Side-chain substitutions in a minibinder directed at a TusA family sulfurtransferase

A cysteine, set in a loop between a tyrosine and a proline, was the most distinctive residue of the site studied here. The target was a bacterial sulfurtransferase of the TusA family, and the binder was a helical protein of 92 residues. All structures and binding effects described below came from prediction, and none was measured.

Target sequence: MSAPDRPGVTRRLDTRGSYCPRPVIDTDKAMRELAAGEVLEVLADDIGVKLDLPAWCRAHRQRLLAVEEEGRLIRVLIMKVGDSP

Starting binder sequence: SRRERRNVREILRLVREAQRLVRELERLLRGPTYREEIINNRLRGYGRFARKVARGEIGDDPETILFALRFMLMALRMIIREVRRAIREARQ

A model of the two together, with the target as the first chain:
């Protein structure tokens, strides 16, 4: 039995069509719903996300796993680390 | 309630500060041209959000708005420091 198509991703959040800071707002809400070790995949097409989401991760002590671009699609992977206050 | 009134007062305070920082960044970008596309994109988004909050046009609950404003202020302060540094280095 082969591994799932997207191993290690627990939840996908699509923020395409929105502008800063909306993707960060949505990411913050989604991350609150995850348990430690779970991974959020954020889809975006606002280039500000390339700096906003890493800044969010630093401020909330969450682990940024990847920032990937394919054409205009930006995909960010964030791992939940402990409880965020 | 008292909590709701405190949130409204804090939102207004943070909106005024965010608008102040947006204007400062706009001034910095009009000088020797700093053409970072990502910075301009973030500035436009943050400015739009702050204006809508000031006009009562954002439908999110107050705690969400406070989060967004605090995040924006942190980001704006960092961007302004970076832009000022880049301007100083360009004068050499």
């Amino acid at each position: 039995m082969s591994a799932p198509d997207r191993p290690g991703v627990t939840r996908r959040l699509d923020t395409r069509g929105s502008y800063c800071p909306r993707p960060v707002i949505d990411t913050d809400k989604a991350m609150r719903e995850l348990a430690a070790g779970e991974v959020l995949e954020v889809l975006a097409d606002d280039i500000g996300v390339k700096l906003d989401l890493p800044a969010w991760c630093r401020a909330h002590r969450q682990r940024l796993l990847a920032v990937e671009e394919e054409g205009r699609l930006i995909r960010v992977l964030i791992m939940k680390v402990g409880d965020s206050p | 309630s008292r909590r709701e009134r405190r949130n409204v007062r804090e939102i207004l305070r943070l909106v005024r500060e965010a608008q102040r920082l947006v204007r400062e960044l706009e001034r910095l970008l009009r000088g020797p041209t700093y053409r970072e596309e990502i910075i301009n994109n973030r500035l436009r988004g943050y400015g739009r959000f702050a204006r809508k909050v000031a006009r009562g046009e954002i439908g999110d609950d107050p705690e969400t708005i406070l989060f967004a404003l605090r995040f924006m202020l942190m980001a704006l302060r960092m961007i302004i420091r970076e832009v000022r540094r880049a301007i100083r280095e360009a004068r050499q």

The binder's second helix lay across the target loop carrying C20 and P21 and the helical stretch from I47 to D52. Its third helix faced target V24, I25, D28 and W56. Each candidate was made from the best design so far and compared with it.

(1) The first candidate combined N41R, Y46V and F67A. Binder N41 had touched target I47 and hydrogen-bonded to the G48 backbone, Y46 had met target C20 and P21 and hydrogen-bonded to D52, and F67 had covered target V24, I25, D28 and W56. With these substitutions, the starting design was predicted to remain much the better binder. The arginine and valine only grazed the target, and the alanine made no lasting contact. Weakening both helices' contacts at once probably explained the loss.

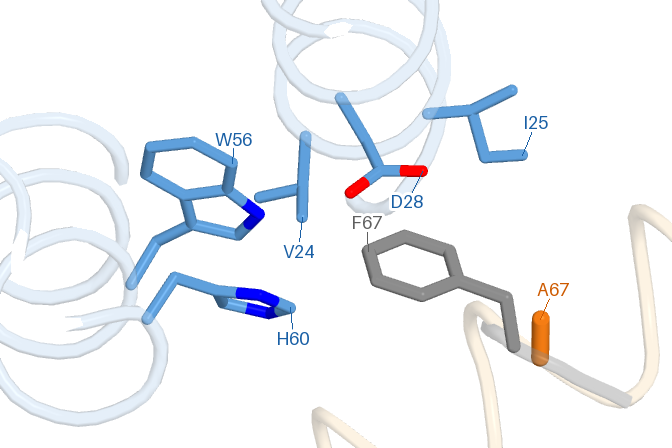
F67A beside target V24, I25, D28 and W56, with the old side chain gray, the new one orange and target residues blue. In every panel, a dashed line is a polar contact in that particular model; some don't hold up in repeat predictions, and the text doesn't count them.

(2) R42Y, Y46L and F67Y altered both aromatic positions again, together with binder R42, which had lain against target G48 and L51 and formed a salt bridge with D52. Computational scoring placed this candidate far below the starting design. No reliable arrangement of the complex emerged, so contacts could not explain the result.

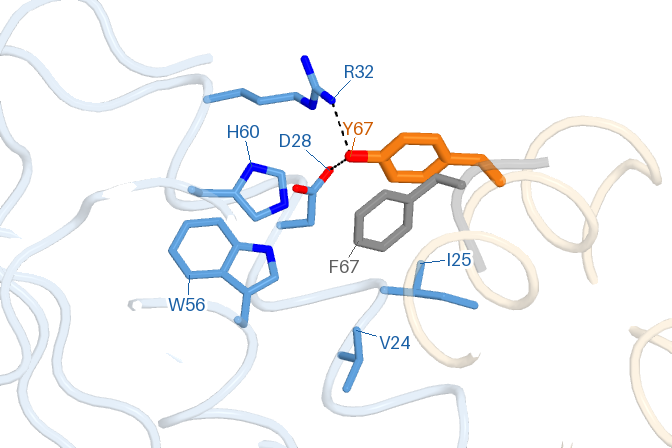
F67Y with target V24, I25, D28, R32 and W56.

(3) The binder was changed by Y46F alone, removing the hydroxyl that had bonded to target D52. What followed for predicted binding was severe impairment. The ring still met target C20 and P21, but the hydrogen bond disappeared, as did that between binder N41 and target G48. A bulky ring beside the aspartate apparently needed a polar tip to pair with the carboxylate.

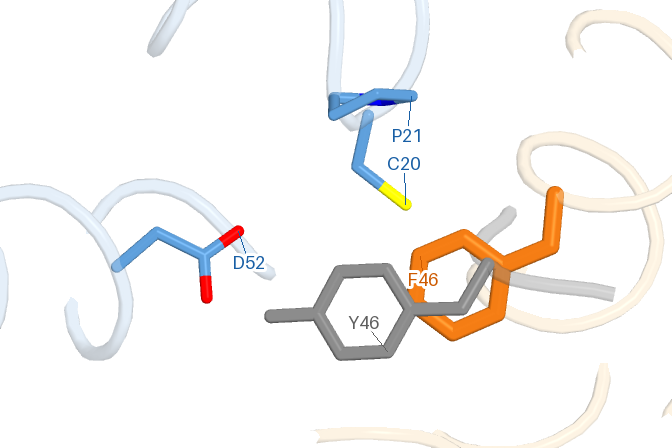
Y46F with target C20, P21 and D52.

(4) Y46F was next paired with F67H, replacing the ring that had covered target V24, I25, D28 and W56. Our calculations indicated that the pair strongly disfavored complex formation. Binder F46 again lacked the bond to target D52, and H67 merely brushed target R32. The smaller, more polar histidine may have suited the patch poorly, but Y46F alone had already been very costly.

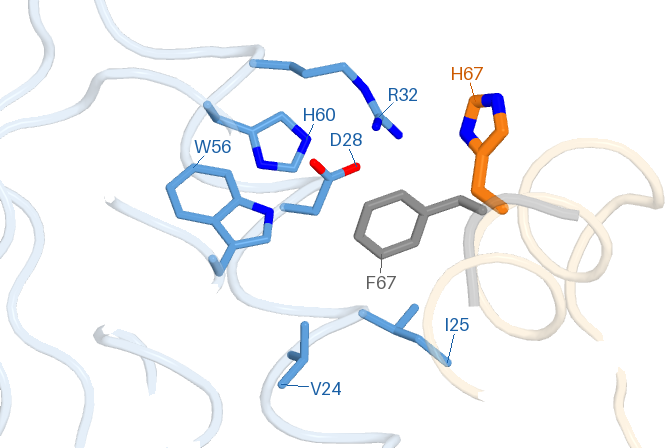
F67H with target V24, I25, D28, R32 and W56.

(5) Y46L, I58Y and A68L replaced the binder tyrosine at target D52, a loop isoleucine that skimmed target R22, and an alanine resting on target I25. Once the binder underwent these substitutions, its complex was expected to form far less readily. The placement of the binder was too uncertain to reveal a cause.

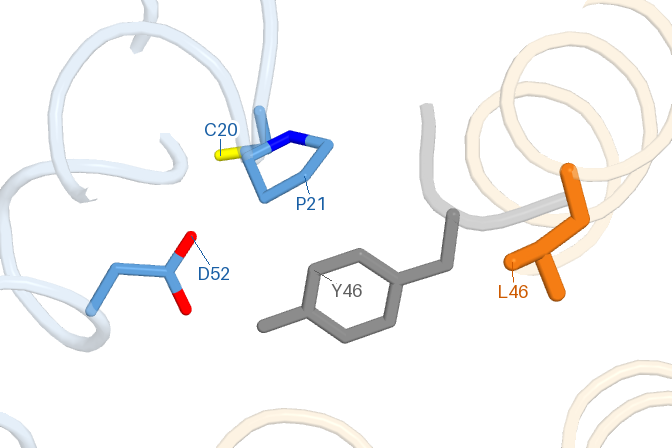
Y46L with target C20, P21 and D52, the variant laid onto the earlier design's pose.

(6) I38V, T64H and F67I changed binder residues that had touched, respectively, target I47 and L51, target K29, and the patch around target W56. The starting design was predicted to outperform this candidate by a wide margin. The binder shifted, V38 no longer reached target L51, and I67 only grazed target R32. H64 hydrogen-bonded to R32, but Y46 lost its bond to target D52. The new polar contact seemingly could not repay the lost packing.

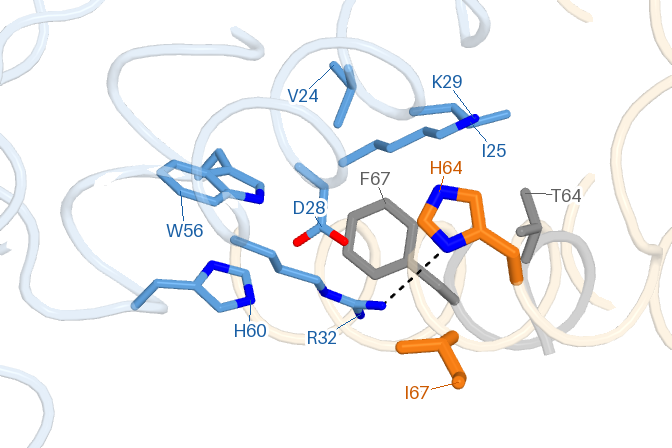
T64H and F67I with target I25, D28, K29, R32 and W56.

(7) R42K, F71Y and M74A were introduced together. Binder R42 had paired with target D52, F71 had sat among target V24, D52, A55 and W56, and M74 had lightly touched target A55 and A59. Scoring of the modelled complex put it well below the starting design. K42 kept the salt bridge, while A74 lost contact. Y71 hydrogen-bonded to target D52 but left A55 and W56, and binder Y46 lost its own bond to D52, suggesting that the tyrosines competed.

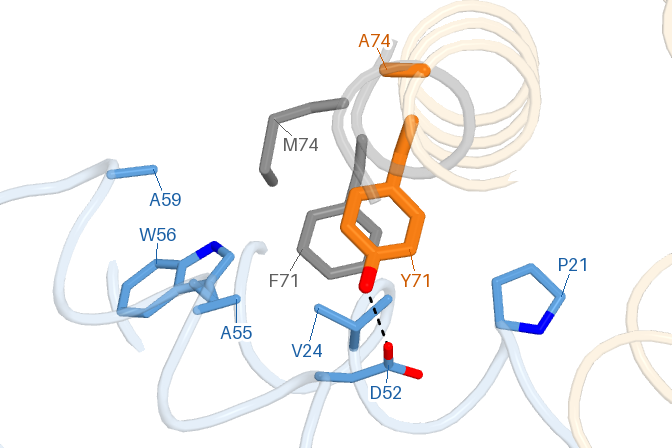
F71Y and M74A with target V24, D52, A55, W56 and A59.

(8) Y46R, F67W and A68G replaced the binder's hydrogen-bonding tyrosine and the neighboring residues that lay on target I25. The computed consequence was a large impairment of binding. No dependable docking was found, leaving the cause open, although glycine generally destabilizes a helix.

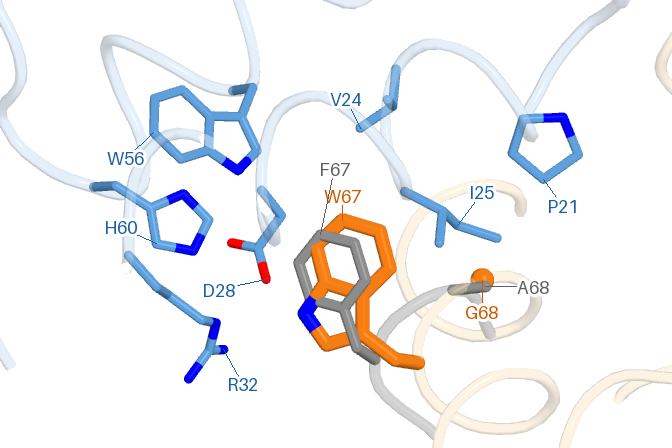
F67W and A68G with target P21, V24, I25, D28 and W56.

(9) A75M lengthened a third-helix side chain that had made no lasting contact with the target. Our calculations indicated that it favored complex formation, and it was carried forward into the best design so far. M75 reached target L51 and A55, while binder R42 moved off L51 and gained a salt bridge with target D46. The flexible, nonpolar methionine probably covered hydrophobic surface beyond the reach of alanine.

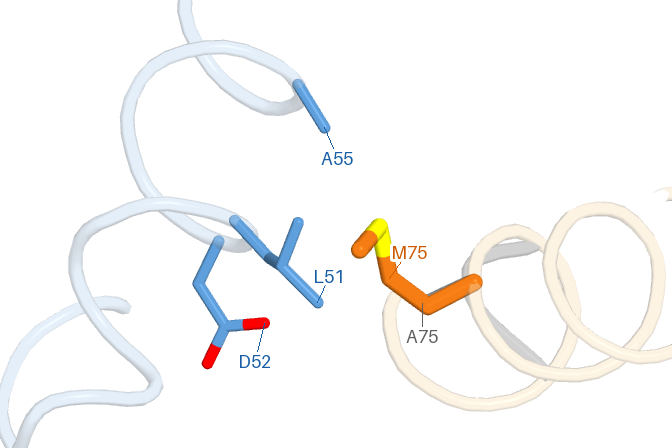
A75M with target L51, D52 and A55.

(10) F49I replaced a binder ring that lay on target P21. After this substitution, the complex was predicted to form much less readily. I49 touched target C20 and P21, but binder F67 lost target W56 and F71 lost A55. Aromatic rings stack well on proline, and the branched isoleucine may have seated the helices differently.

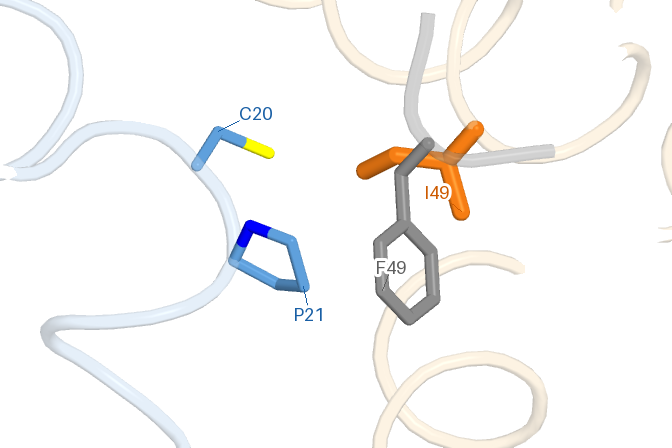
F49I with target C20 and P21.

(11) R42Y was then tested alone, removing an arginine that touched target C20 and G48 and formed salt bridges with D46 and D52. This candidate was expected roughly to match the best design so far, and it was not retained. Y42 lay against target G48, L51 and D52 and hydrogen-bonded to G48 and D52. These contacts apparently compensated for the salt bridges, so positive charge seemed dispensable here.

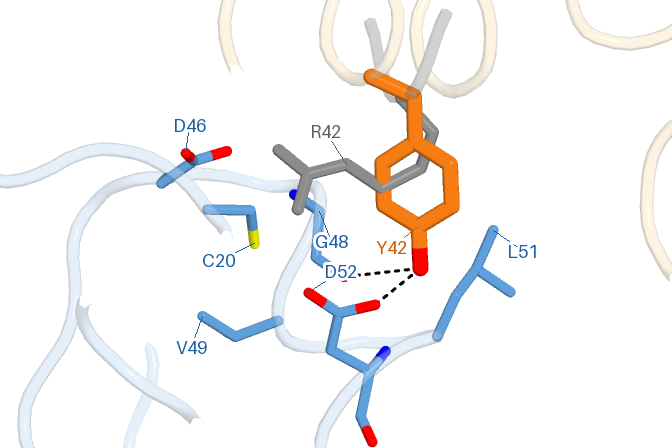
R42Y with target C20, D46, G48, L51 and D52.

(12) R42M, F49L and D60N removed the same arginine, the binder ring on target P21, and a loop aspartate paired with target R22. Computational scoring placed the candidate far below the best design so far. The binder moved, the new residues made faint contact at most, and binder I38 and N41 left target I47. The combined loss of anchors probably allowed the displacement.

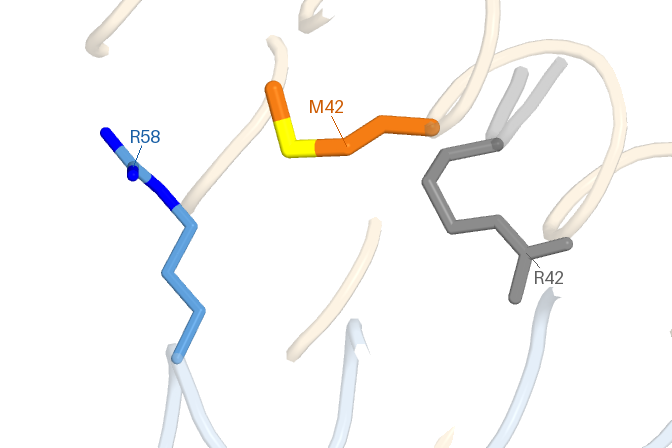
R42M with target R58, the old binder laid onto the new pose.

(13) F67Y and F71I changed the third-helix rings, of which F67 had touched target I25, D28 and W56, and F71 target V24, D52, A55 and W56. Predicted binding was greatly impaired. In a shifted complex, Y67 hydrogen-bonded to target D28 and R32, and I71 moved to target I25 and D28. Neither reached target W56, suggesting that polar contacts were a poor exchange for that aromatic packing.

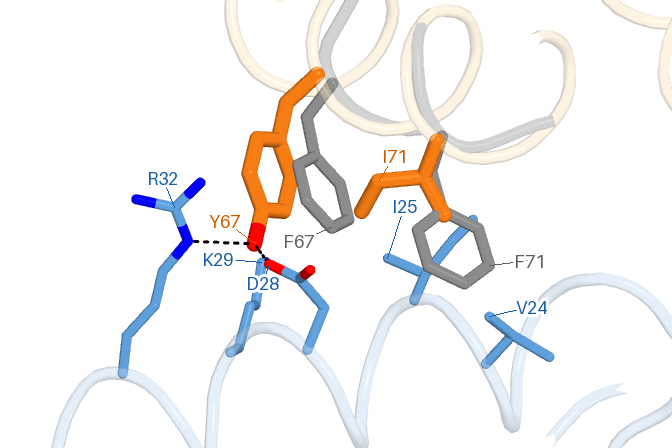
F67Y and F71I with target V24, I25, D28, K29 and R32, the old binder laid onto the new pose.

(14) E37I and Y46A replaced a binder glutamate lying on target I47 and the tyrosine that touched target C20 and bonded to D52. The calculations indicated that the pair favored complex formation, and both were carried forward. I37 had no lasting contact, and A46 scarcely reached target C20. However, binder Y34 now met target I47 and hydrogen-bonded to E69, and R42 bonded to the target G48 backbone. The gain may have come from this resettling of the second helix, with neither substitution separately creditable. Y46 was evidently replaceable in this setting.

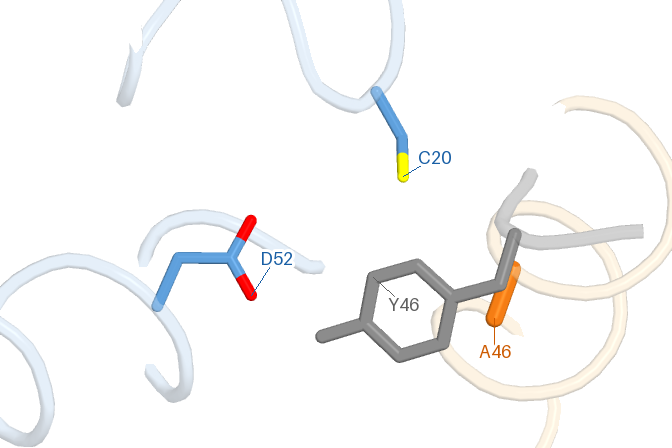
Y46A with target C20 and D52.

(15) I38R and R42K altered the binder isoleucine on target I47 and L51 and the arginine that engaged target C20, D46, G48, L51 and D52. With both substitutions, the complex was expected to form far less readily. R38 left target L51 and approached the like-charged K50, while K42 retained only target C20 and the D52 salt bridge. Repulsion and reduced packing were both plausible causes.

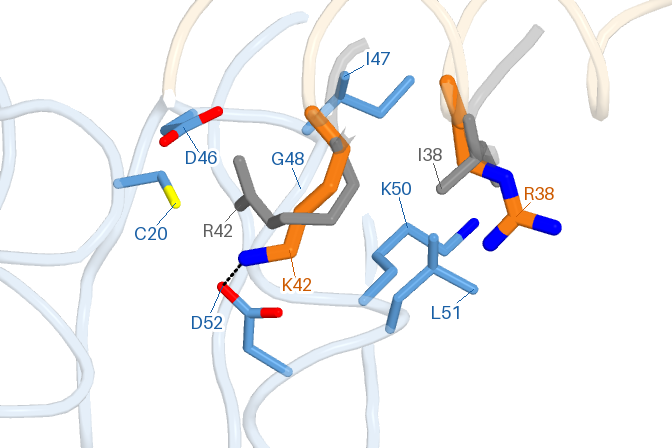
I38R and R42K with target D46, I47, G48, K50, L51 and D52.

(16) I38M and A68V changed the same isoleucine and the binder alanine resting on target I25. The best design so far was predicted to remain much the stronger binder. V68 added contact with target P21, but M38 lost target L51, and binder Y34 and N41 lost their hydrogen bonds to target E69 and G48. Either a poorer fit at position 38 or added bulk at 68 could have unsettled the second helix.

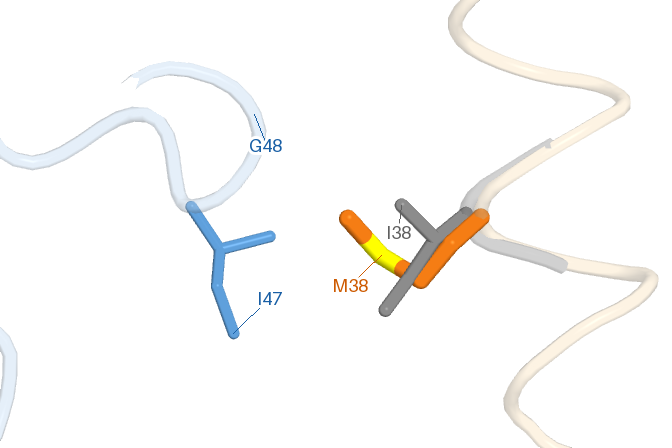
I38M with target I47 and G48, the old binder laid onto the new pose.

(17) Y34I and F71W replaced the binder tyrosine at target I47 and E69 and the ring among target V24, D52, A55 and W56. Scoring of the model placed this pair far below the best design so far. W71 kept the same partners, whereas I34 lost contact and binder R42 lost its salt bridge with target D46. The loss at position 34 may have mattered, although strain from the larger ring could not be excluded.

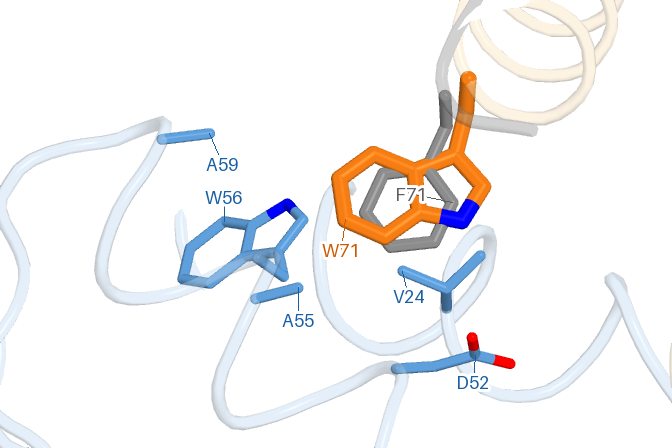
F71W with target V24, D52, A55, W56 and A59.

(18) Y34E, R42D and A46Y changed that tyrosine, the arginine bridging target D46 and D52, and the alanine near target C20. What followed for predicted binding was enhancement, and all three were carried forward. E34 formed a salt bridge with target K50, and the restored Y46 met target C20 and P21 and bonded to D52. Binder N41 gained a hydrogen bond to target D46. These gains presumably outweighed placing D42 near the acidic target D46 and D52, and E34 near target E69, but no substitution was isolated.

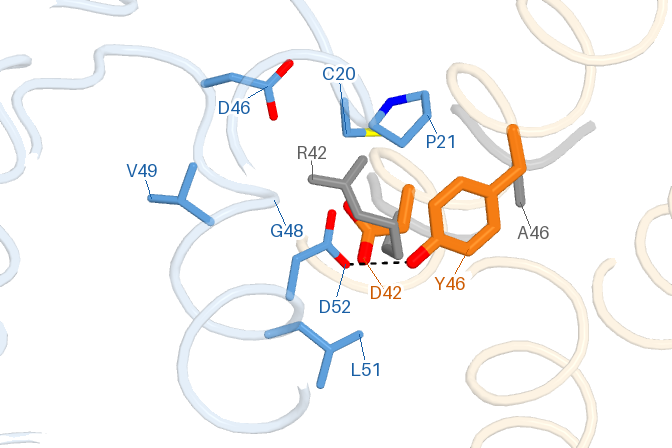
R42D and A46Y with target C20, P21, D46 and D52.

(19) E34L removed the binder carboxylate that paired with target K50 and lay near E69. Our calculations indicated that it disfavored complex formation, and it was not retained. L34 made no lasting contact, and binder I38 moved from target K50 to L51. The salt bridge was probably worth more than relief from the nearby negative charge.

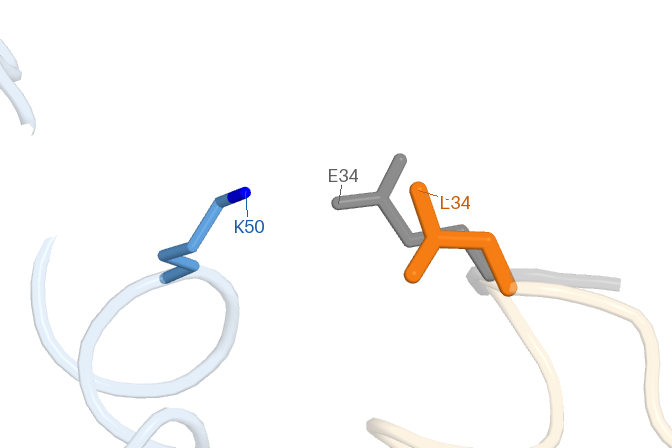
E34L with target K50.

Candidate 18 was the best design overall and was predicted to bind far better than the start. Its interface was modelled with confidence, and it carried Y34E, E37I, R42D and A75M, with position 46 returned to tyrosine.

Final binder sequence: SRRERRNVREILRLVREAQRLVRELERLLRGPTEREIIINNDLRGYGRFARKVARGEIGDDPETILFALRFMLMMLRMIIREVRRAIREARQ

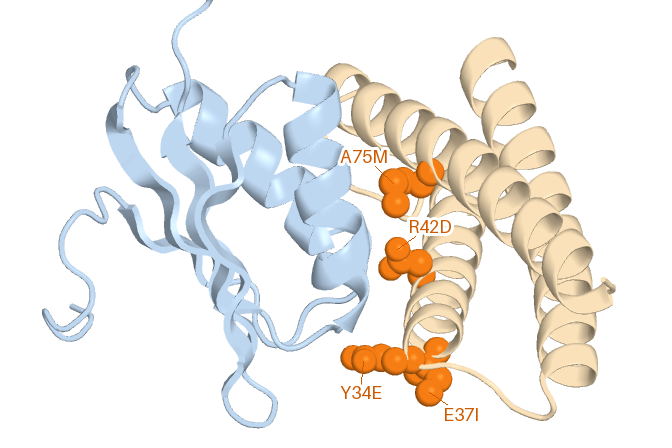
The whole final complex, with the target pale blue, the binder pale orange and side chains that differ from the start as orange spheres.

For this target, the predictions favored a nonpolar core: binder F49 on target P21, F67 and F71 around target V24, I25 and W56, and a long side chain such as M75 on target L51 and A55. They also favored keeping binder I38 on target I47 and a small residue at 68. Every candidate altering positions 38, 67, 68 or 71 was computed to bind far worse, although each carried other substitutions too.

Around this core, the predictions favored a polar partner for target K50 or E69 at binder position 34, and retained D60 beside target R22 and K29. Position 46 suited a tyrosine bonded to target D52, or alanine in one combination. Position 42 accepted arginine, tyrosine or, with accompanying changes, aspartate. The predictions argued most directly against phenylalanine at 46, isoleucine at 49 and leucine at 34, and more tentatively against positive charge beside target K50 or a hydroxyl at 71 competing for target D52.